An arginine, the last of three crowded into one short loop, stands out at this site on a thermonuclease family protein from Alphaproteobacteria. The sequence shown may be a single domain of that protein.

Target: MVDGDTFWFRGEKIRIADIDTPELSPPRCEHERELGLAAEKRLLDILNSGPLSFKTTARDEDRFGRKLRIVYRERRSVGDILIAQGLARKWQGSRRSWCE

The binder is an antibody Fv, starting from: VH: EVQLVESGPALVKPTQTLTLTCSFSGFSSSLSDLSVSWIRQPPGKALEWLALINSVIGVTYITYSSSLKTRLTISKDTSKSQVVLTMTNMDPVDTATYYCARLDIETELGALGFDLWGRGTLVTVSS VL: QPVLTQPPSASGTPGQRVTISCSGSSSKFGNYYISWYQQVPGTAPKLLIYGNDERPSGVPDRFSGSKSATSASLAISGLQSEDEADYYCAALDSSSGLRWVFGGGTKLTVL

Every structure and outcome here is a computed prediction, untested by experiment. Numbering runs sequentially along each chain, not by an antibody scheme. Binder residues are marked heavy-chain or light-chain, and unmarked residues belong to the target. Each variant is built on the parent, the best design so far.

## Variant 1

Q: The starting design has no reliable placement on the target, so its contacts are unknown. How should light-chain Y33R, in CDR-L1, rank against this parent?

A: Below it in predicted binding. The variant cannot be placed reliably either, so no contact explains the drop. The starting design stays.

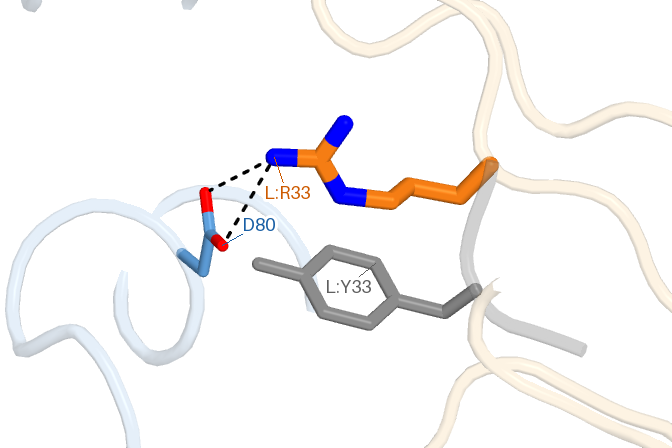
Light-chain Y33R near Asp80, with the old side chain gray, the new one orange and target residues blue. Here and below, any dashes link polar atoms that lie close in one sampled model; the description keeps to bonds found in a majority of the models.

## Variant 2

Q: Light-chain Y33R returns with light-chain Y50G in the framework and heavy-chain L109Y in CDR-H3. Is binding preserved, improved or reduced?

A: Predicted binding is reduced. The pose remains uncertain, and the loss cannot be assigned to any one substitution.

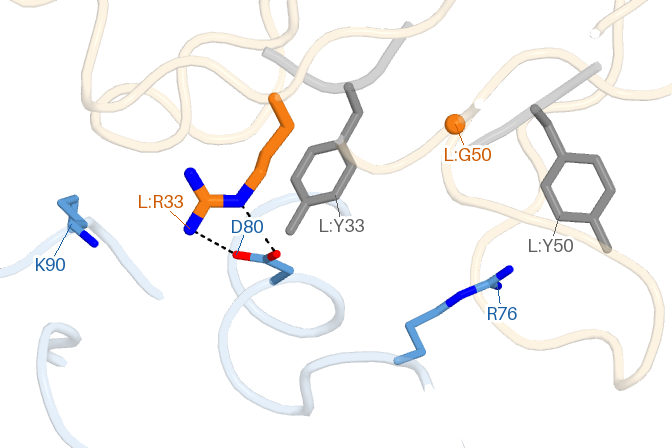
Light-chain Y33R and Y50G with Arg76, Asp80 and Lys90.

## Variant 3

Q: Light-chain L98Y puts a phenol ring in place of a CDR-L3 leucine with no known partners. Where does it stand?

A: Behind the parent, by prediction. No dependable interface emerges to say why.

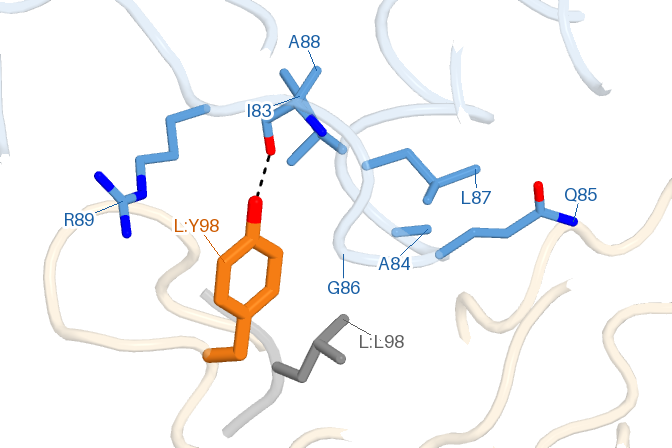
Light-chain L98Y beside target residues Ile83 through Arg89.

## Variant 4

Q: Light-chain L98F offers the same ring without the hydroxyl. How should it rank?

A: Below the parent in computed binding, again with no settled pose. Since both rings lose, the hydroxyl alone is unlikely to be the trouble.

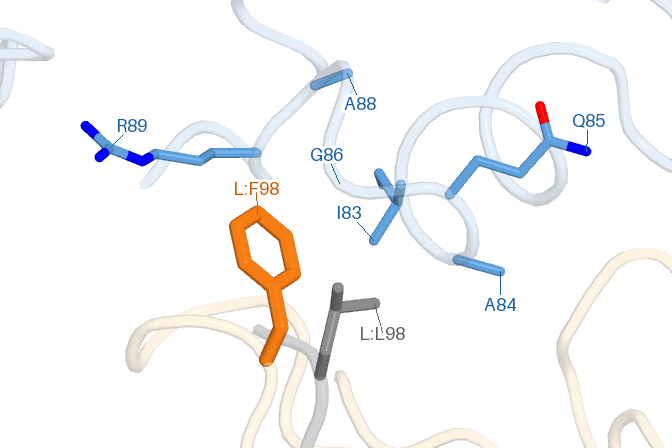
Light-chain L98F with Ile83, Ala84, Gln85 and Gly86.

## Variant 5

Q: Heavy-chain T107Y enlarges a CDR-H3 threonine whose contacts are likewise unknown. What happens to binding?

A: It is predicted to improve, and a credible pose appears. The tyrosine hydrogen-bonds to the Arg73 backbone and rests against Arg73 and Ile81. Its ring probably covers nonpolar surface that threonine is too short to reach. This variant becomes the parent.

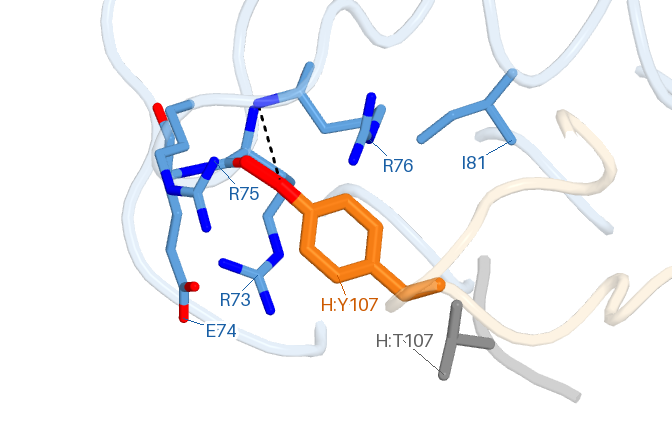
Heavy-chain T107Y with Arg73, Arg76 and Ile81, the old binder laid onto the new pose.

## Variant 6

Q: Light-chain E54R reverses the charge of a CDR-L2 glutamate that forms a salt bridge with Arg75. Where does the variant stand?

A: About level with the parent in predicted binding. The arginine hydrogen-bonds to the Arg75 backbone and lies along Arg76, close to its like charge. Heavy-chain Tyr107 loses its packing with Arg73, and heavy-chain Leu112 with Arg76. The new contacts may roughly offset the losses, and the parent stays.

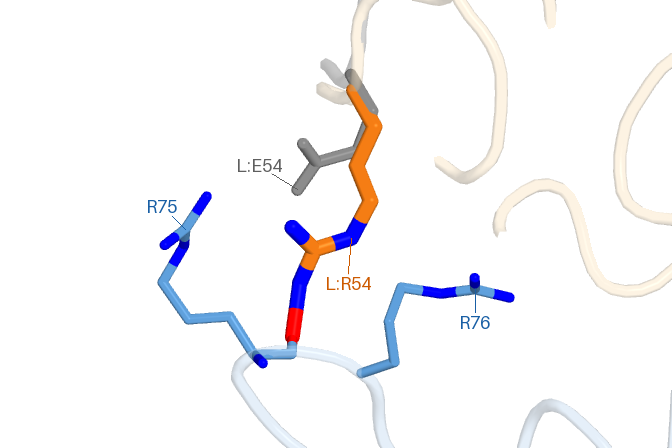
Light-chain E54R with Arg75 and Arg76.

## Variant 7

Q: Heavy-chain L112F replaces a CDR-H3 leucine lying against Arg76 and Ala84. Light-chain G51Y (CDR-L2) and S94D (CDR-L3) replace residues that only graze Arg76 and Ile83, respectively. How should the combination rank?

A: Above the parent in predicted binding. Heavy-chain Phe112 keeps the leucine's partners and adds Asp80 and Ile81. Light-chain Tyr51 lies against Arg76 and Asp80, hydrogen-bonding to Asp80 and the Ser77 backbone. Light-chain Asp94 meets Ile83 and forms a salt bridge with Lys90. Heavy-chain Val56 also reaches Gln85, and the heavy-chain Tyr107 backbone bonds to Arg76.

Filled space and paired charges probably both help, though no substitution can be credited alone. All three are carried forward.

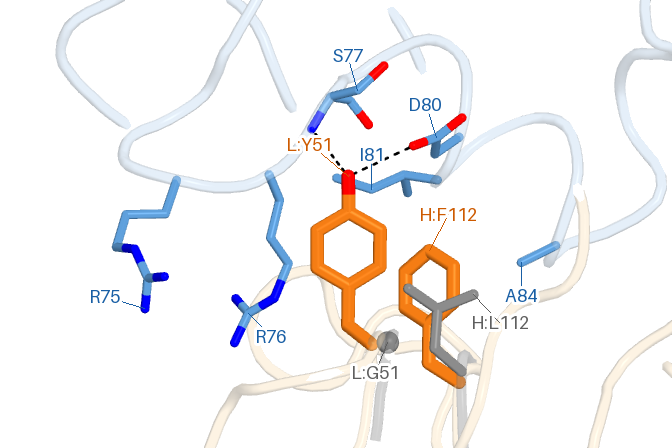
Heavy-chain L112F and light-chain G51Y with Arg76, Ser77, Asp80, Ile81 and Ala84.

## Variant 8

Q: Heavy-chain Y107N removes the ring against Arg73, light-chain Y51R the ring against Arg76 and Asp80, and light-chain D94V the charge paired with Lys90. Is binding preserved, improved or reduced?

A: Greatly reduced, by prediction, and the binder loses its defined placement. Giving up two rings and a salt bridge while adding positive charge near Arg76 is a plausible cause, but the effects cannot be separated.

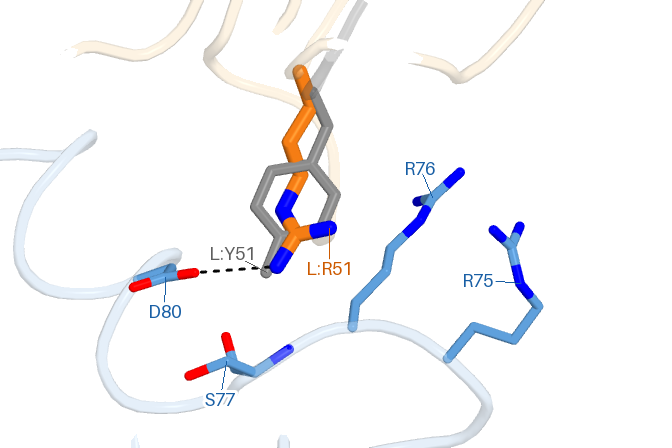
Light-chain Y51R with Arg75, Arg76, Ser77 and Asp80.

## Variant 9

Q: Heavy-chain Y107D replaces the same Arg73 partner. Light-chain D53F alters a CDR-L2 residue with no steady contact, and light-chain L98T a leucine resting on Ala84 and Gly86. Where does this variant stand?

A: Behind the parent in modelled binding. Heavy-chain Asp107 only brushes Arg76, light-chain Thr98 skims Ile83 through Gly86, and light-chain Phe53 finds no lasting partner. Heavy-chain Val59 leaves Leu35. The smaller polar side chains seem to surrender packing without gaining a salt bridge.

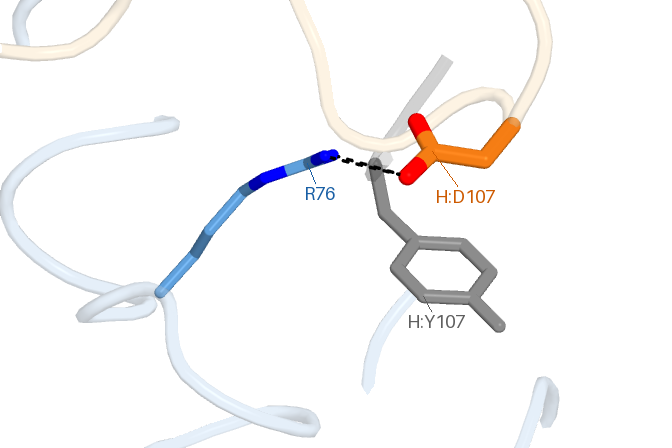
Heavy-chain Y107D with Arg76, the old binder laid onto the new pose.

## Variant 10

Q: Heavy-chain V56T adds polarity where CDR-H2 meets Gln85. Light-chain S95R lengthens a CDR-L3 serine in faint contact with Arg96, and light-chain L98I reshapes the leucine on Ala84 and Gly86. How should this rank?

A: Below the parent in predicted binding. Heavy-chain Thr56 adds Leu87, the light-chain Arg95 backbone bonds to Arg96, and light-chain Ile98 trades Ala84 for Gln85. Arg76 gains a hydrogen bond from the heavy-chain Leu109 backbone but loses those from heavy-chain Tyr107 and light-chain Tyr50, while heavy-chain Ile57 leaves Ala38. These indirect losses may outweigh the local gains.

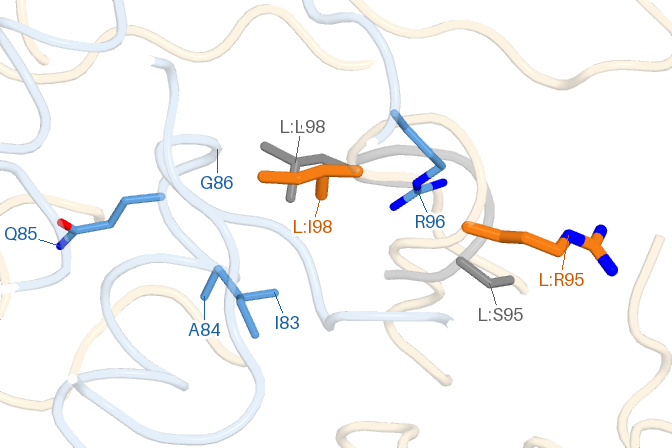
Light-chain L98I and S95R with Ala84, Gln85, Gly86 and Arg96.

## Variant 11

Q: Heavy-chain I57A trims a CDR-H2 isoleucine spanning Ala38, Lys41 and Arg42. Heavy-chain Y107F removes the hydroxyl from the ring on Arg73, and light-chain N31L replaces a CDR-L1 asparagine grazing Lys90. What happens to binding?

A: It is predicted to be reduced. Heavy-chain Phe107 keeps the backbone bond to Arg76 and lies against Arg73, Arg76 and Ile81, and light-chain Leu31 rests on Lys90. However, heavy-chain Ala57 reaches only Ala38, and heavy-chain Val59 loses Glu34. Thinner coverage of that helix is the likeliest cost, though it is not isolated.

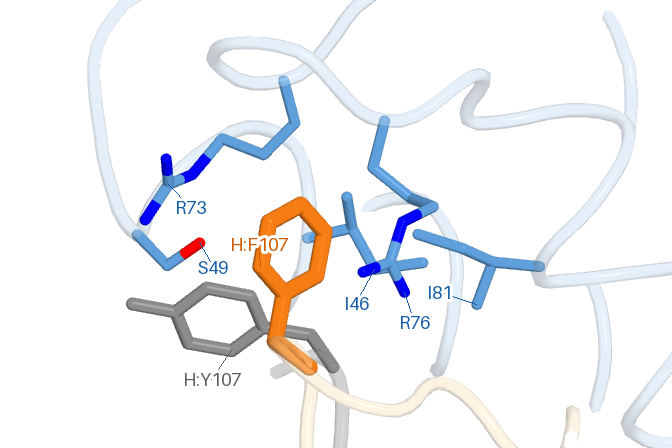
Heavy-chain Y107F with Arg73, Arg76 and Ile81.

## Variant 12

Q: Heavy-chain V56I enlarges the valine on Gln85, and heavy-chain I105L changes a CDR-H3 residue whose backbone bonds to Gln85. Light-chain Y33I replaces a tyrosine that touches and hydrogen-bonds to Asp80. Where does the variant stand?

A: Roughly level in computed binding. Heavy-chain Ile56 adds Leu87, and heavy-chain Leu105 keeps the backbone bond, which needs no particular side chain. Light-chain Ile33 touches Asp80 but cannot hydrogen-bond to it. Elsewhere, heavy-chain Tyr61 meets Gly86 as light-chain Leu98 leaves it, and light-chain Glu54 pairs with Arg76. The exchanges appear to cancel, and the parent stays.

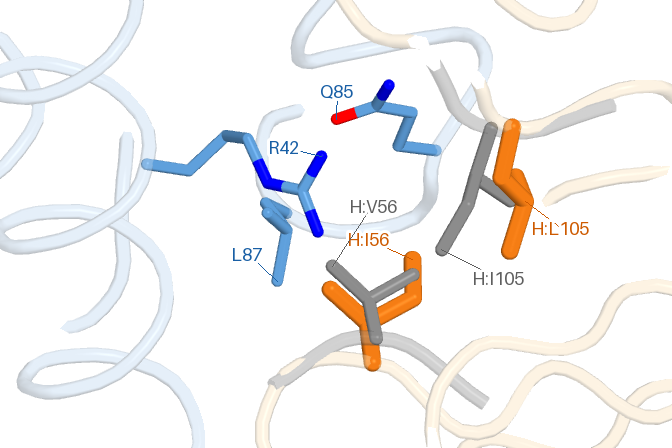
Heavy-chain V56I and I105L with Arg42, Gln85 and Leu87.

## Variant 13

Q: Heavy-chain V59Y replaces a CDR-H2 valine against Glu34, Leu35 and Ala38. Light-chain E54W replaces a glutamate grazing Arg75, and light-chain L98Y the leucine on Ala84 and Gly86. How should these larger residues rank?

A: Below the parent in predicted binding. Light-chain Trp54 lies against Arg75 and Arg76, and light-chain Tyr98 covers Ala84 through Gly86, bonding to the Ala84 backbone. Heavy-chain Tyr59 loses Glu34, and heavy-chain Ile57 loses Ala38. CDR-H3 gains contacts with Arg42, Glu74 and Arg76 but gives up earlier backbone bonds to Gln85 and Arg76. The added bulk may shift the fit more than tighten it.

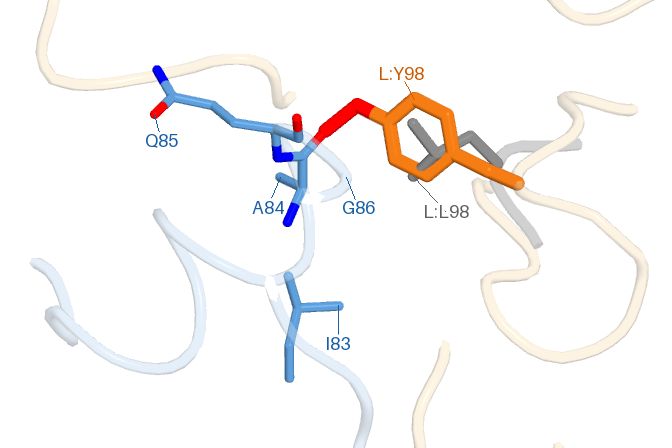
Light-chain L98Y with Ile83, Ala84, Gln85 and Gly86.

## Variant 14

Q: Light-chain Y51K changes only the tyrosine that lies against Arg76 and bonds to Ser77 and Asp80. Is binding preserved, improved or reduced?

A: Predicted binding is sharply reduced, with no trustworthy pose. Lysine could in principle pair with Asp80, but it lacks the flat ring and probably repels Arg75 and Arg76.

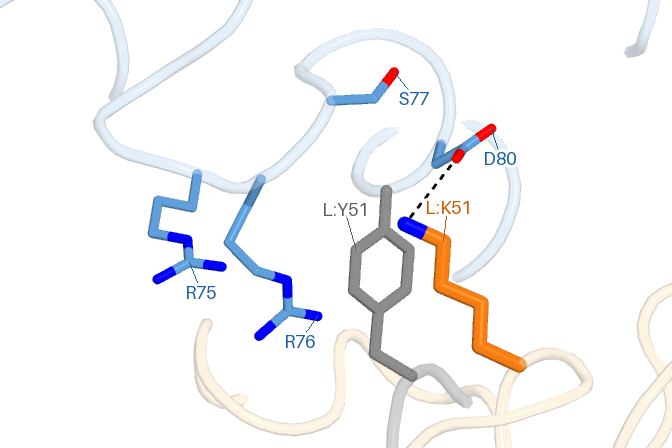
Light-chain Y51K with Arg75, Arg76, Ser77 and Asp80.

## Variant 15

Q: Heavy-chain E108G alters a CDR-H3 glutamate whose backbone bonds to Arg76. Heavy-chain F112Y adds a hydroxyl amid Arg76, Asp80, Ile81 and Ala84, and light-chain L98H replaces the leucine on Ala84 and Gly86. Where does this stand?

A: Far behind the parent, by prediction, and its position on the target becomes uncertain. Glycine may loosen the loop, or the new polar groups may be costly to bury, but no contacts are available to decide.

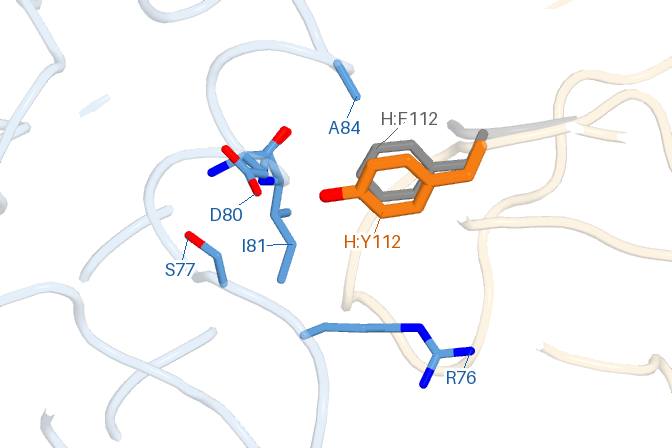
Heavy-chain F112Y with Arg76, Asp80, Ile81 and Ala84.

## Variant 16

Q: Light-chain Y51P puts proline in place of the tyrosine engaging Arg76, Ser77 and Asp80. How should it rank?

A: Far below the parent in modelled binding, without a reliable pose. Proline adds no charge, so repulsion cannot explain every loss here. The missing ring and hydroxyl probably matter, and since an earlier parent holds a pose with glycine, proline may also distort the loop.

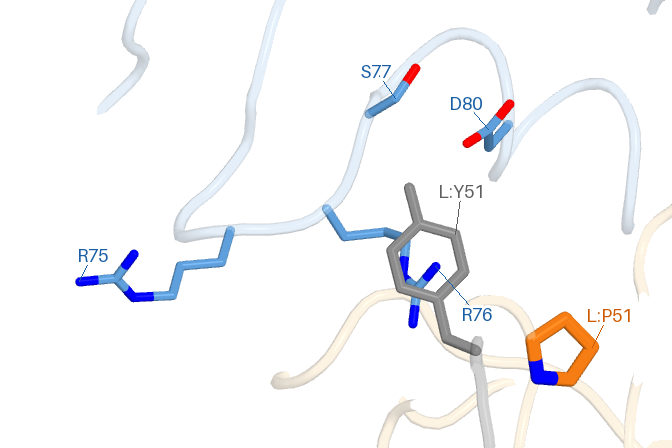
Light-chain Y51P with Arg75, Arg76, Ser77 and Asp80.

## Variant 17

Q: Light-chain Y50E replaces the framework tyrosine that hydrogen-bonds to Arg76. What happens to binding?

A: It is predicted to improve. The glutamate forms a salt bridge with Arg76, and its charge likely suits this arginine-rich loop better than a neutral hydroxyl does. CDR-H3 also rearranges: heavy-chain Glu108 pairs with Arg73, hydrogen-bonds to Ser49 and bonds through its backbone to Gln85. The backbone bonds from heavy-chain Ile105 to Gln85, and from heavy-chain Tyr107 and Glu108 to Arg76, disappear. This variant becomes the parent.

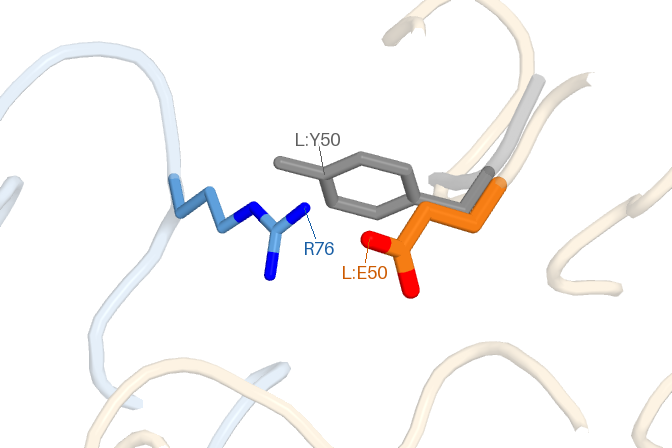
Light-chain Y50E with Arg76.

## Variant 18

Q: Heavy-chain G110W enlarges a CDR-H3 glycine whose backbone bonds to Gln85. Light-chain Y33G removes a partner of Asp80, and light-chain E50G the glutamate paired with Arg76. Where does the variant stand?

A: Far behind in predicted binding, with no dependable placement. Two polar anchors are gone and tryptophan may crowd a close backbone approach, though their shares of the loss are unknown. The parent stays.

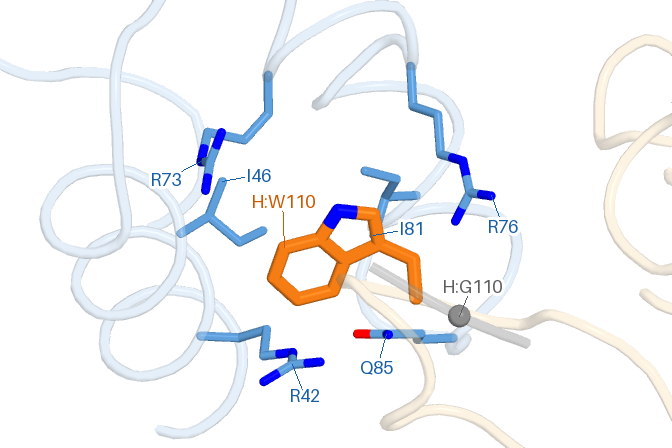
Heavy-chain G110W with Arg42, Ile46, Arg73, Arg76, Ile81 and Gln85.

## What the target wants

The best design is variant 17, carrying heavy-chain T107Y and L112F with light-chain Y50E, G51Y and S94D. It is predicted to bind far better than the start, with moderate confidence in its interface.

Its sequence is: VH: EVQLVESGPALVKPTQTLTLTCSFSGFSSSLSDLSVSWIRQPPGKALEWLALINSVIGVTYITYSSSLKTRLTISKDTSKSQVVLTMTNMDPVDTATYYCARLDIEYELGAFGFDLWGRGTLVTVSS VL: QPVLTQPPSASGTPGQRVTISCSGSSSKFGNYYISWYQQVPGTAPKLLIEYNDERPSGVPDRFSGSKSATSASLAISGLQSEDEADYYCAALDDSSGLRWVFGGGTKLTVL

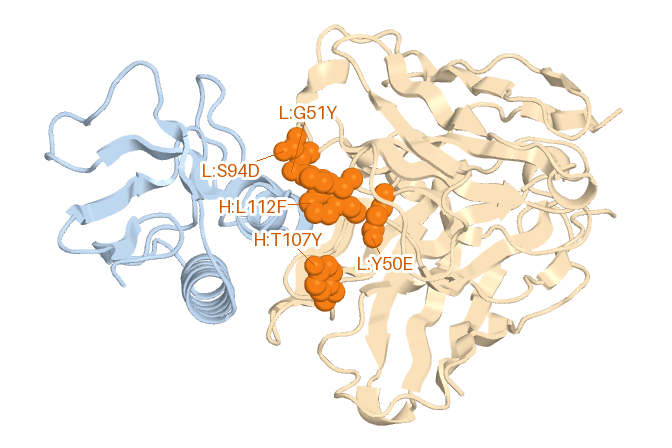
The final complex, with the target pale blue, the binder pale orange and side chains that differ from the start as orange spheres.

The predictions favor surrounding the arginine loop with acids and rings. Light-chain Glu50 pairs with Arg76, light-chain Asp53 with Arg75, light-chain Glu54 with both, and heavy-chain Glu108 with Arg73. Light-chain Tyr51 and heavy-chain Phe112 lie against Arg76 and Asp80, and light-chain Tyr33 adds a hydrogen bond to Asp80. Single substitutions support light-chain Glu50, light-chain Tyr51 and heavy-chain Tyr107, although the last has no steady contact in the final pose.

Along the helices, the predictions favor aliphatic side chains: heavy-chain Ile57 and Val59 against the stretch from Glu34 to Arg42, heavy-chain Leu109 against Ile46 and Ile81, and light-chain Leu98 against Ala84 and Gly86. Gln85 takes backbone hydrogen bonds from heavy-chain Glu108 and Gly110, where staying small probably helps. Light-chain Asp94 ends up against Ile83 and bonded to Arg96, without its Lys90 salt bridge.

The clearest things to avoid are lysine and proline in place of light-chain Tyr51. Every variant replacing light-chain Leu98 also fares worse in prediction. Shrinking heavy-chain Ile57 and enlarging heavy-chain Gly110 look unfavorable too, but that evidence comes only from combined substitutions.